# Substitutions in a minibinder for a Staphylococcus GCN5-related N-acetyltransferase

Target: MENIEILIKKTPELTPEELVQIMIERVKVFVVEQNCPYQEIDEEDFNAEHVILKKDNQIAAYARLLKTEEDFRIGRVIVVKAYRKNKLGYQLMEIAIDALRKKDAEKSIKISAQEHLLKFYGSFGFKRISETYLEDNIPHVDMILEGK

Starting binder: HLTYEEKFQRIMEALPKYDGRYEKVVKLLQKLYDMSKEIAKQGRGSSLKGSPEYYLVKQQELILEMLEQILDSKE

In silico complex, binder last:
């Protein structure tokens, strides 16, 4: 458990530096690396909660948590390229799920997952609930982790 | 309705109130803005609802609004 700092903050609780660093990493991954200029930062970010894993004072992994009227959502899942060999994706998801379970263990958690990650999300108990669809020409499926 | 540049100036003027520790935030905001403009100029993967520049400006406006919210909560 070396050097991993875990931060879970709502948007107003972020420092200005933390906010902008998160948004840079999201744009870098979802807009630049995927070559898809679209509106990555959206209005849901105002009331979002951010799970941030830092290593060596740098963002290593990130996820966005949302609460809707019906469920929780996990999205914007990132493991920063330099850290992708460190199994941080599993740690990130466990932390995110635990945080949501502490808020309301009976509420389901939904994700829109890239299809090639189906087994990864399945390892946490998520189950497929849709047919494959394209989002920005990338195959996706909806998955749910049922509440307890 | 403030323009993007007017919102950016308000944030920049507020940052010195918290001493010099926000110089990095200014550099990060400039980097994000430049990166977004560069992507918009390329025009790749354009949104169906408008130009890439429109959407990148909109997301920058949202970032500035969230920064204002954060700064207000610390006063």
């Amino acid at each position: 458990m070396e050097n991993i700092e875990i931060l879970i903050k709502k948007t107003p609780e972020l420092t200005p530096e933390e906010l902008v660093q998160i948004m840079i990493e999201r744009v870098k991954v979802f807009v630049v690396e995927q070559n898809c200029p679209y509106q990555e930062i959206d209005e849901e970010d105002f009331n979002a909660e951010h799970v941030i894993l830092k290593k060596d004072n740098q963002i290593a992994a990130y996820a966005r948590l949302l609460k809707t009227e019906e469920d929780f959502r996990i999205g914007r899942v990132i493991v920063v390229k330099a850290y992708r060999k460190n199994k941080l994706g599993y740690q990130l998801m466990e932390i995110a799920i635990d945080a949501l379970r502490k808020k309301d263990a009976e509420k389901s958690i939904k994700i829109s997952a890239q299809e090639h990650l189906l087994k990864f999300y399945g390892s946490f108990g998520f189950k497929r609930i849709s047919e494959t669809y394209l989002e920005d020409n990338i195959p996706h499926v909806d998955m749910i982790l049922e509440g307890k | 309705h403030l323009t993007y540049e007017e919102k950016f100036q308000r944030i920049m003027e507020a940052l010195p109130k918290y001493d010099g520790r926000y110089e990095k935030v200014v550099k990060l905001l400039q980097k994000l803005y430049d990166m977004s403009k560069e992507i918009a100029k390329q025009g790749r993967g354009s949104s169906l609802k408008g130009s890439p520049e429109y959407y990148l400006v909109k997301q920058q406006e949202l970032i500035l609004e969230m920064l204002e919210q954060i700064l207000d909560s610390k006063e």

All structures and outcomes here were computed, and none was checked by experiment.

## 1. L56Q

When L56Q was introduced into the starting binder, the first template, predicted binding held steady. Neither leucine nor glutamine at this helix 3 position made a stable target contact, which probably explains the tolerance. The template was kept.

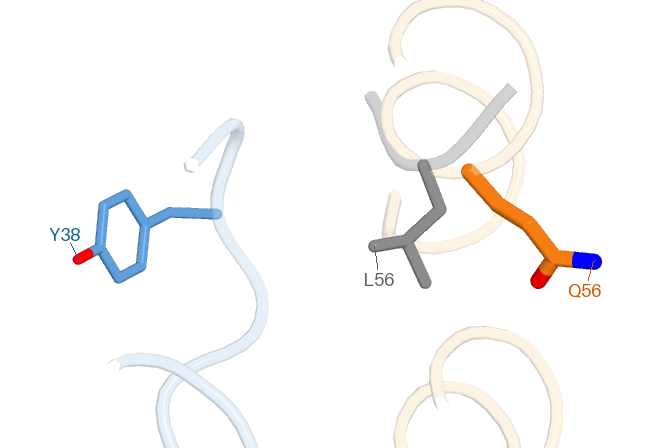
L56Q near target Y38, with the old side chain gray, the new one orange and target residues blue. Only one of the repeated predictions is pictured each time, with dashes for its possible hydrogen bonds; only those that persist from model to model count as bonds in the text.

## 2. H1Q, E38I, Q69R

Carrying H1Q, E38I and Q69R, the binder had about the same predicted affinity. Positions 1 and 38 stayed off the interface. In helix 3, arginine packed against target F46, which glutamine had only grazed, but the template remained unchanged.

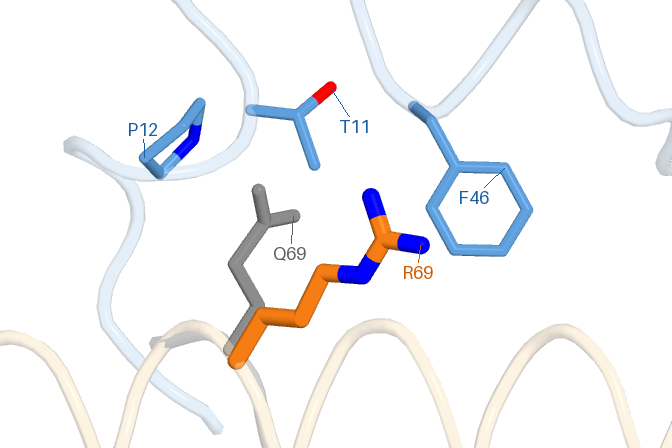
Q69R with target T11, P12 and F46.

## 3. S36F, A40L, R44M

With S36F, A40L and R44M in place, the target was predicted to be engaged better. In helix 2, F36 reached target V27 where serine had made no stable contact, while position 40 still made none. Loop residue R44 had brushed target N35; methionine instead rested on target P37. Added nonpolar contact may explain the gain, though no substitution was isolated. This became the template.

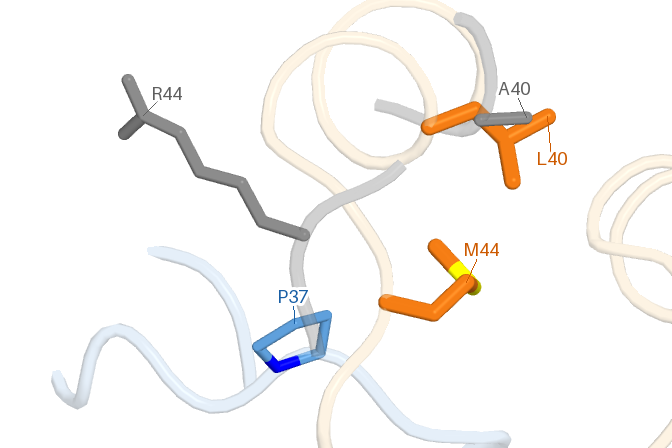
R44M and A40L with target P37, the old binder laid onto the new pose.

## 4. Q42T, L48H, Y55F, Q69N

Introducing Q42T, L48H, Y55F and Q69N left modelled binding about level, and the template stood. H48 kept leucine's contact with target Y38, and F55 kept tyrosine's with target Q39, suggesting that the hydroxyl was dispensable. The shorter N69 only skimmed target F46, and position 42 stayed clear.

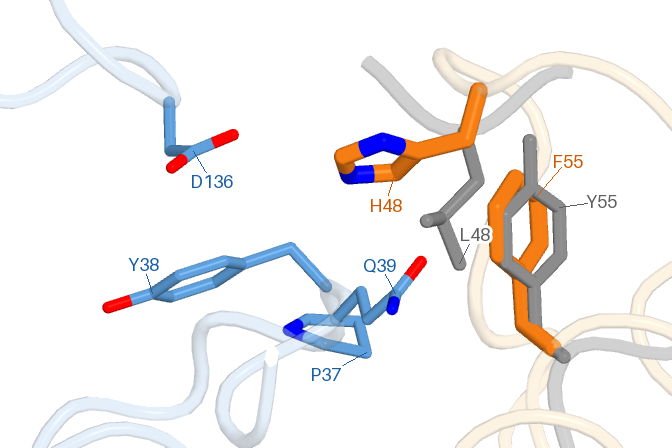
L48H and Y55F with target P37, Y38, Q39 and D136.

## 5. V25I, L28F, Q69K

Once the binder carried V25I, L28F and Q69K, its predicted affinity fell sharply, and it could not be placed reliably. In the template, which was kept, V25 lay against target P16 and E17, and L28 against target E17, V20 and I24. Enlarging both may have crowded the target helix; position 69 had already accepted other residues.

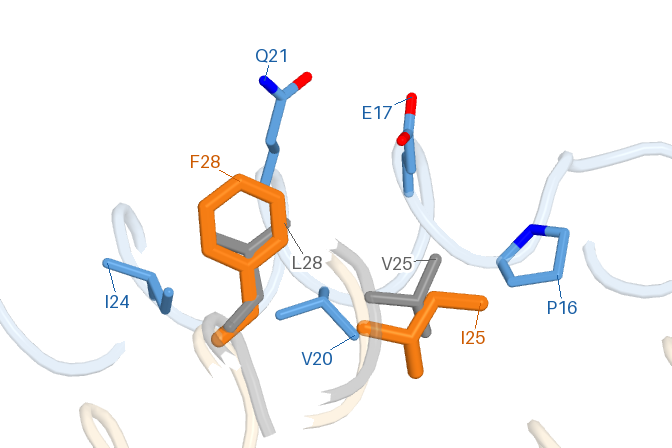
L28F and V25I with target P16, E17, V20, Q21 and I24.

## 6. Q59D

With Q59D in place, the target was engaged about as well as before in the model. Like glutamine, aspartate in helix 3 hydrogen-bonded to the backbone of target E40 and I41, as suits a carboxylate facing backbone amides. Binder K58 traded its salt bridge with target E43 for packing on target Q39. The template did not change.

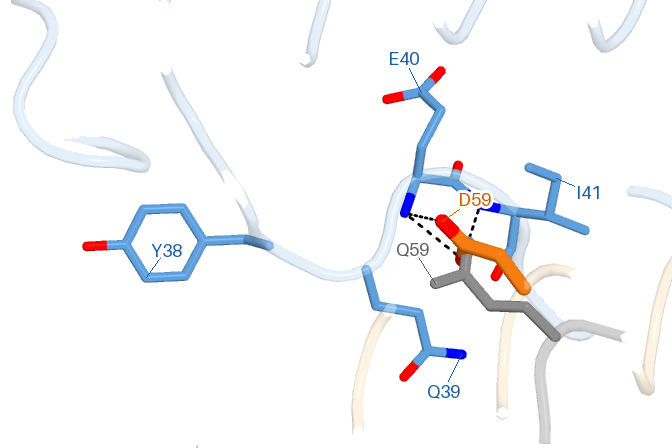
Q59D with target Y38, Q39, E40 and I41.

## 7. L32N, Q42H, Q59H

When L32N, Q42H and Q59H were introduced, predicted binding declined. In helix 2, polar N32 lost leucine's contacts with nonpolar target M23, I24 and V27. H59 kept the backbone hydrogen bond to target E40 but not to I41, and position 42 remained clear. Either loss could have contributed, and the design was dropped.

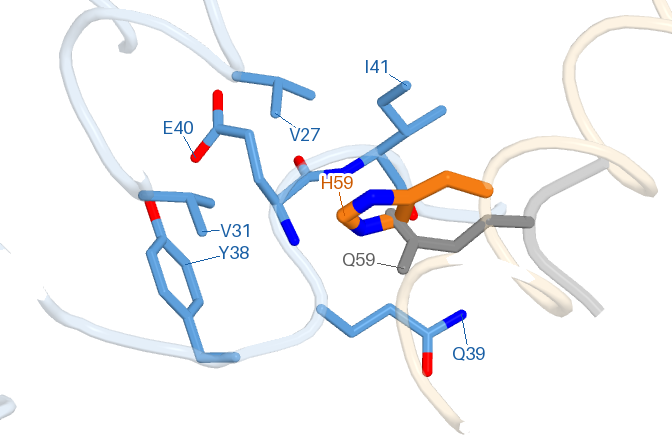
Q59H with target Q39, E40, I41 and nearby residues.

## 8. L29E, S47A, L62E, E65I

A binder carrying L29E, S47A, L62E and E65I had far lower predicted affinity and no dependable binding position, so it was discarded. L29 had covered target V20, and L62 had met target I41, D42, E43 and F46. Glutamates would put charge against nonpolar surface and, at 62, beside two acids, a plausible cause.

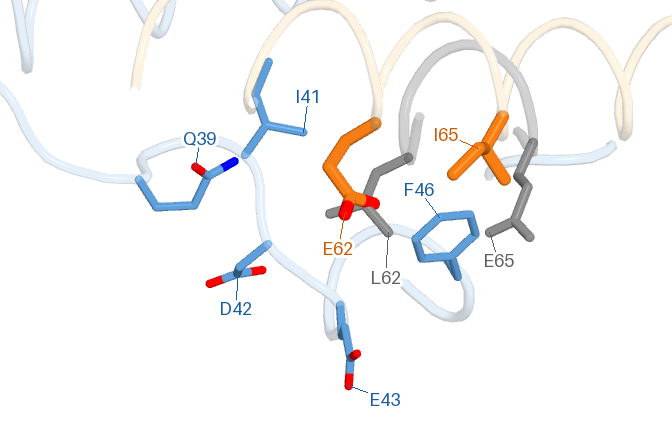
L62E and E65I with target I41, D42, E43 and F46.

## 9. V25S, F36L, I70T

With V25S, F36L and I70T in place, the target was predicted to be engaged far worse, leaving the pose uncertain and the template unchanged. All three shrank nonpolar side chains at the interface: V25 on target P16, F36 on target V27, and I70 on target P12, L14, T15, P16 and L19. Lost packing was a likely cause.

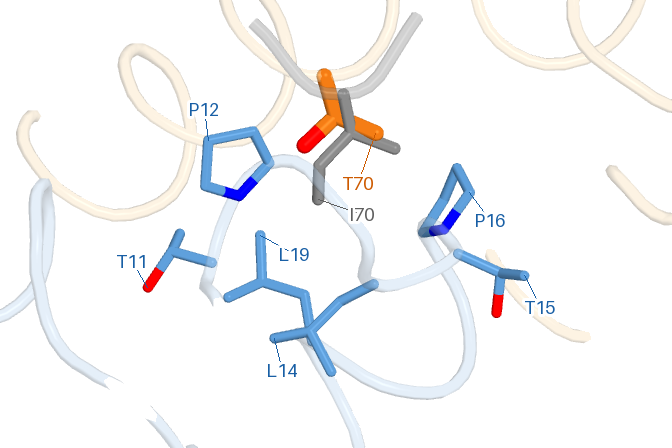
I70T with target P12, L14, T15, P16 and L19.

## 10. P16K, Q59D, I70L

On introducing P16K, Q59D and I70L, predicted binding improved, giving a new template. D59 retained both backbone hydrogen bonds, while L70 met target P12, L14 and L19 but no longer T15 or P16. Binder position 16 stayed off the interface, although removing proline may have steadied helix 1. Q59D alone had been neutral, implicating the other substitutions or the combination; the contacts did not settle which.

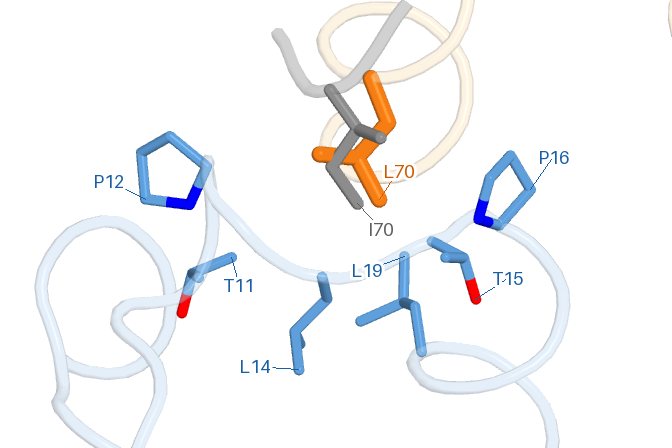
I70L with target P12, L14, T15, P16 and L19.

## 11. L32F, Y55N, E65Q, K74R

When the binder carried L32F, Y55N, E65Q and K74R, its expected affinity dropped steeply. N55 and R74 gained backbone hydrogen bonds to target P37 and L14, respectively, and Q65 stayed on target F46. F32 reached target V27, but binder F36 lost it. Disturbed packing there, or losing the ring at 55, may have outweighed the new bonds. The template was retained.

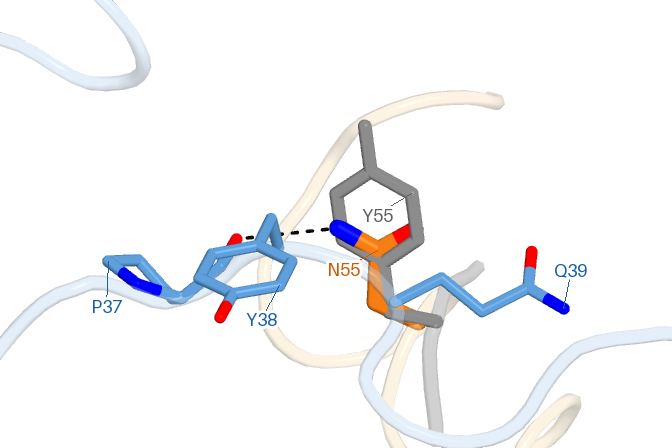
Y55N with target P37, Y38 and Q39.

## 12. M35L, P52M, I63W, L71Y

With M35L, P52M, I63W and L71Y in place, modelled engagement was much poorer, and no trustworthy pose emerged. I63 had fitted against target M23 and I41, where tryptophan may have been too bulky. However, the other substitutions also altered contacts, with target V27, P37 and P16, respectively. None was kept.

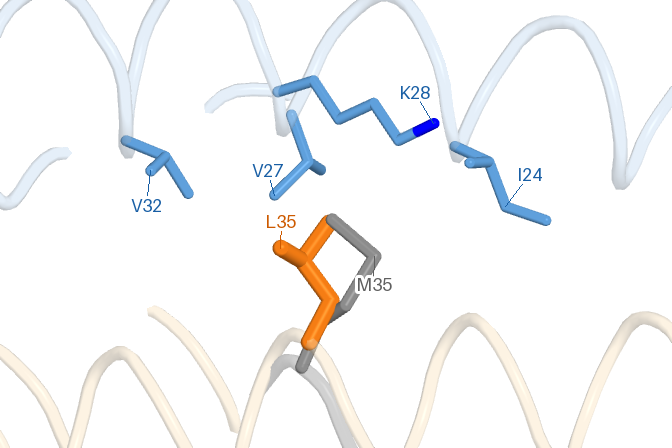
M35L with target I24, V27, K28 and V32.

## 13. K74R

When K74R was introduced alone, predicted binding held steady and the template stayed. Near the end of helix 3, lysine had only grazed target P12, E13 and L14, whereas arginine leaned on target P16. This suggested that design 11 had suffered from its other substitutions.

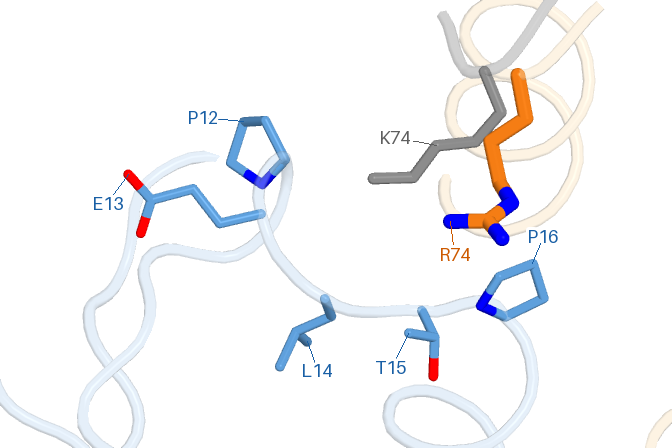
K74R with target P12, E13, L14, T15 and P16.

## 14. V25N, F36L, L62W

Carrying V25N, F36L and L62W, the binder lost much of its predicted affinity and could not be positioned with confidence. As in design 9, position 25 turned polar and the ring on target V27 was removed. Tryptophan may also have overfilled leucine's place against target I41, D42 and F46. The template stood.

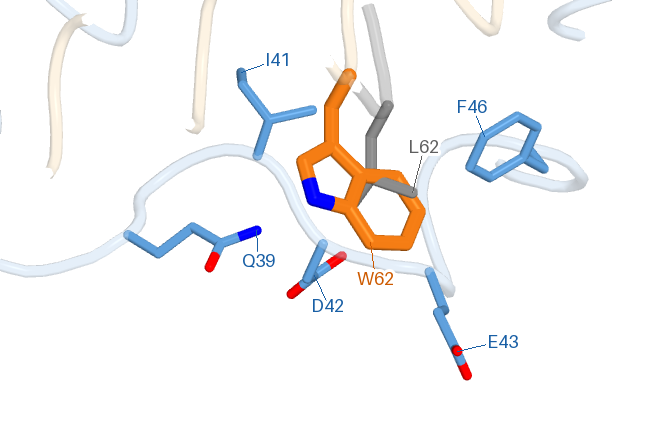
L62W with target I41, D42, E43 and F46.

## 15. L28V, K31R, Y55W

With L28V, K31R and Y55W in place, the target was predicted to be engaged far less well, and the design was set aside. V28 kept target V20 and I24 but lost Q21. R31, like lysine, sat near the positive target K28. W55 added target P37, while binder K58 lost target Q39. These modest shifts did not clearly explain so large a fall.

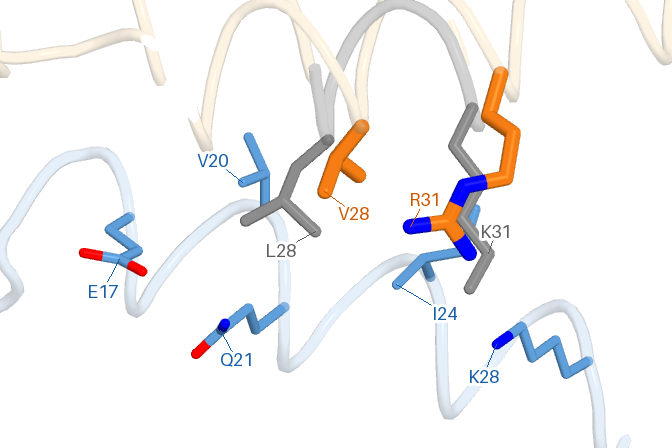
L28V and K31R with target V20, Q21, I24 and K28.

## 16. L28F, L32I, L67A

When L28F, L32I and L67A were introduced, predicted binding declined greatly, with no reliable pose. The leucines had respectively covered target V20, Q21 and I24; I24; and P16 and L19. Position 28 had now been changed in three much poorer designs, hinting that leucine's shape mattered, though it was never changed alone. The template was kept.

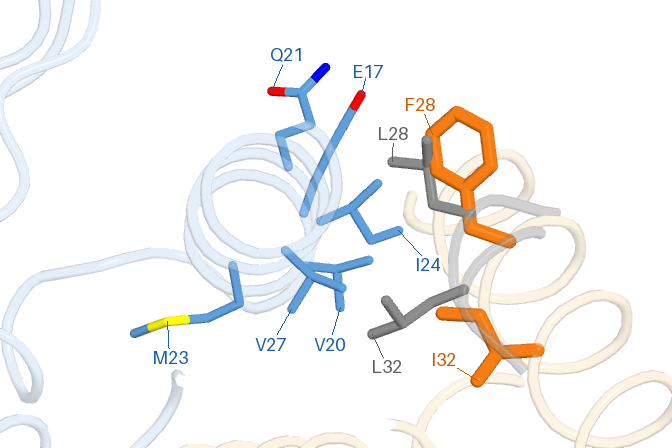
L28F and L32I with target V20, Q21, M23, I24 and V27.

## 17. G43K

Once the binder carried G43K, its predicted affinity rose. Glycine at the end of helix 2 had made no stable contact, whereas lysine hydrogen-bonded to target N35, and binder L32 regained target V27. A long donor side chain probably suited this polar loop residue, and lysine also favors helices more than glycine does. This became the template.

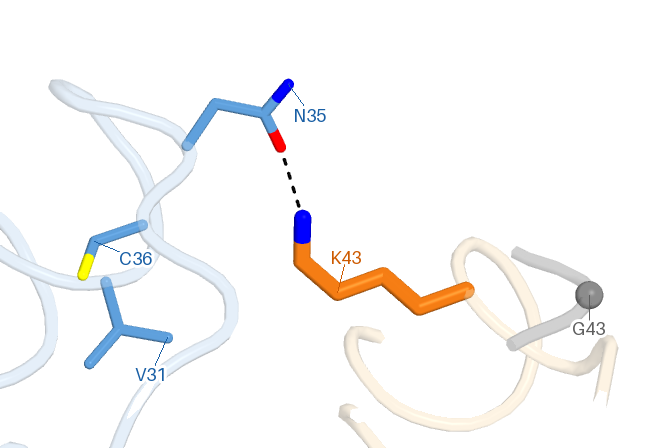
G43K with target V31, N35 and C36.

## 18. I39E, L67V, Q69R, L71I

With I39E, L67V, Q69R and L71I in place, the target was engaged better in the model, and all four were adopted. E39 still packed on target V31 and V32, presumably through its methylene groups. R69 stayed on target F46 and I71 on target P16, which binder K74 now also met. V67 lost leucine's packing on target P16 and only brushed target L19 and V20. The contacts offered no clear reason for the gain.

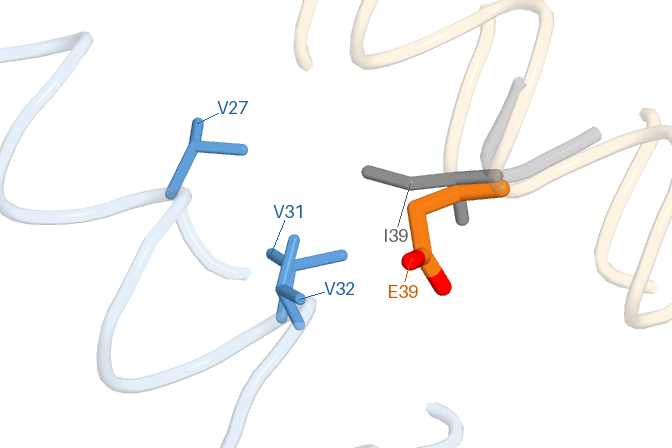
I39E with target V27, V31 and V32.

## What this target wants from a binder

Design 18 was the best overall, predicted to bind far better than the starting binder through a confidently modelled interface.

Final binder: HLTYEEKFQRIMEALKKYDGRYEKVVKLLQKLYDMFKEELKQKMGSSLKGSPEYYLVKDQELILEMVERLIDSKE

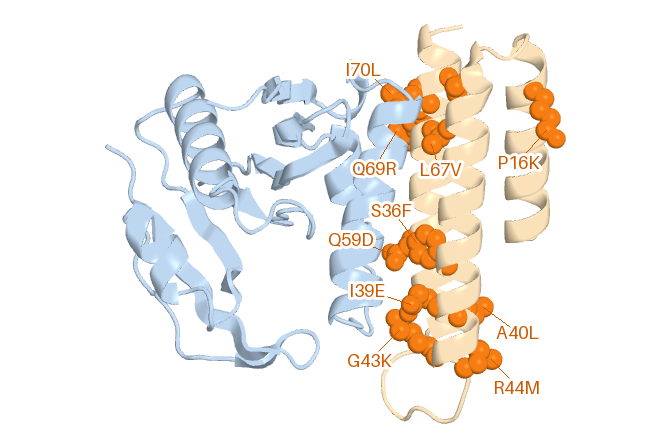
The final complex, target pale blue and binder pale orange, with side chains that differ from the start as orange spheres.

The predictions favored nonpolar side chains along binder helix 2: V25, L28, L29, L32, M35 and F36, covering target P16, V20, M23, I24 and V27. In helix 3 they favored the medium-sized L62, I63, M66 and L70 against target L19, M23, I41 and F46, with a tyrosine or phenylalanine ring at 55 beside target Q39.

Polar groups were favored where they had partners: aspartate or glutamine at binder position 59 for the backbone of target E40 and I41, and lysine at 43 for target N35. Binder positions 56, 69 and 74 tolerated change.

The predictions disfavored designs with polar residues at binder positions 25, 29, 32, 62 or 70, large aromatics at 28, 32, 62 or 63, a shortened side chain at 28 or 36, or asparagine or tryptophan at 55. These substitutions all came in groups, so their individual effects remain uncertain.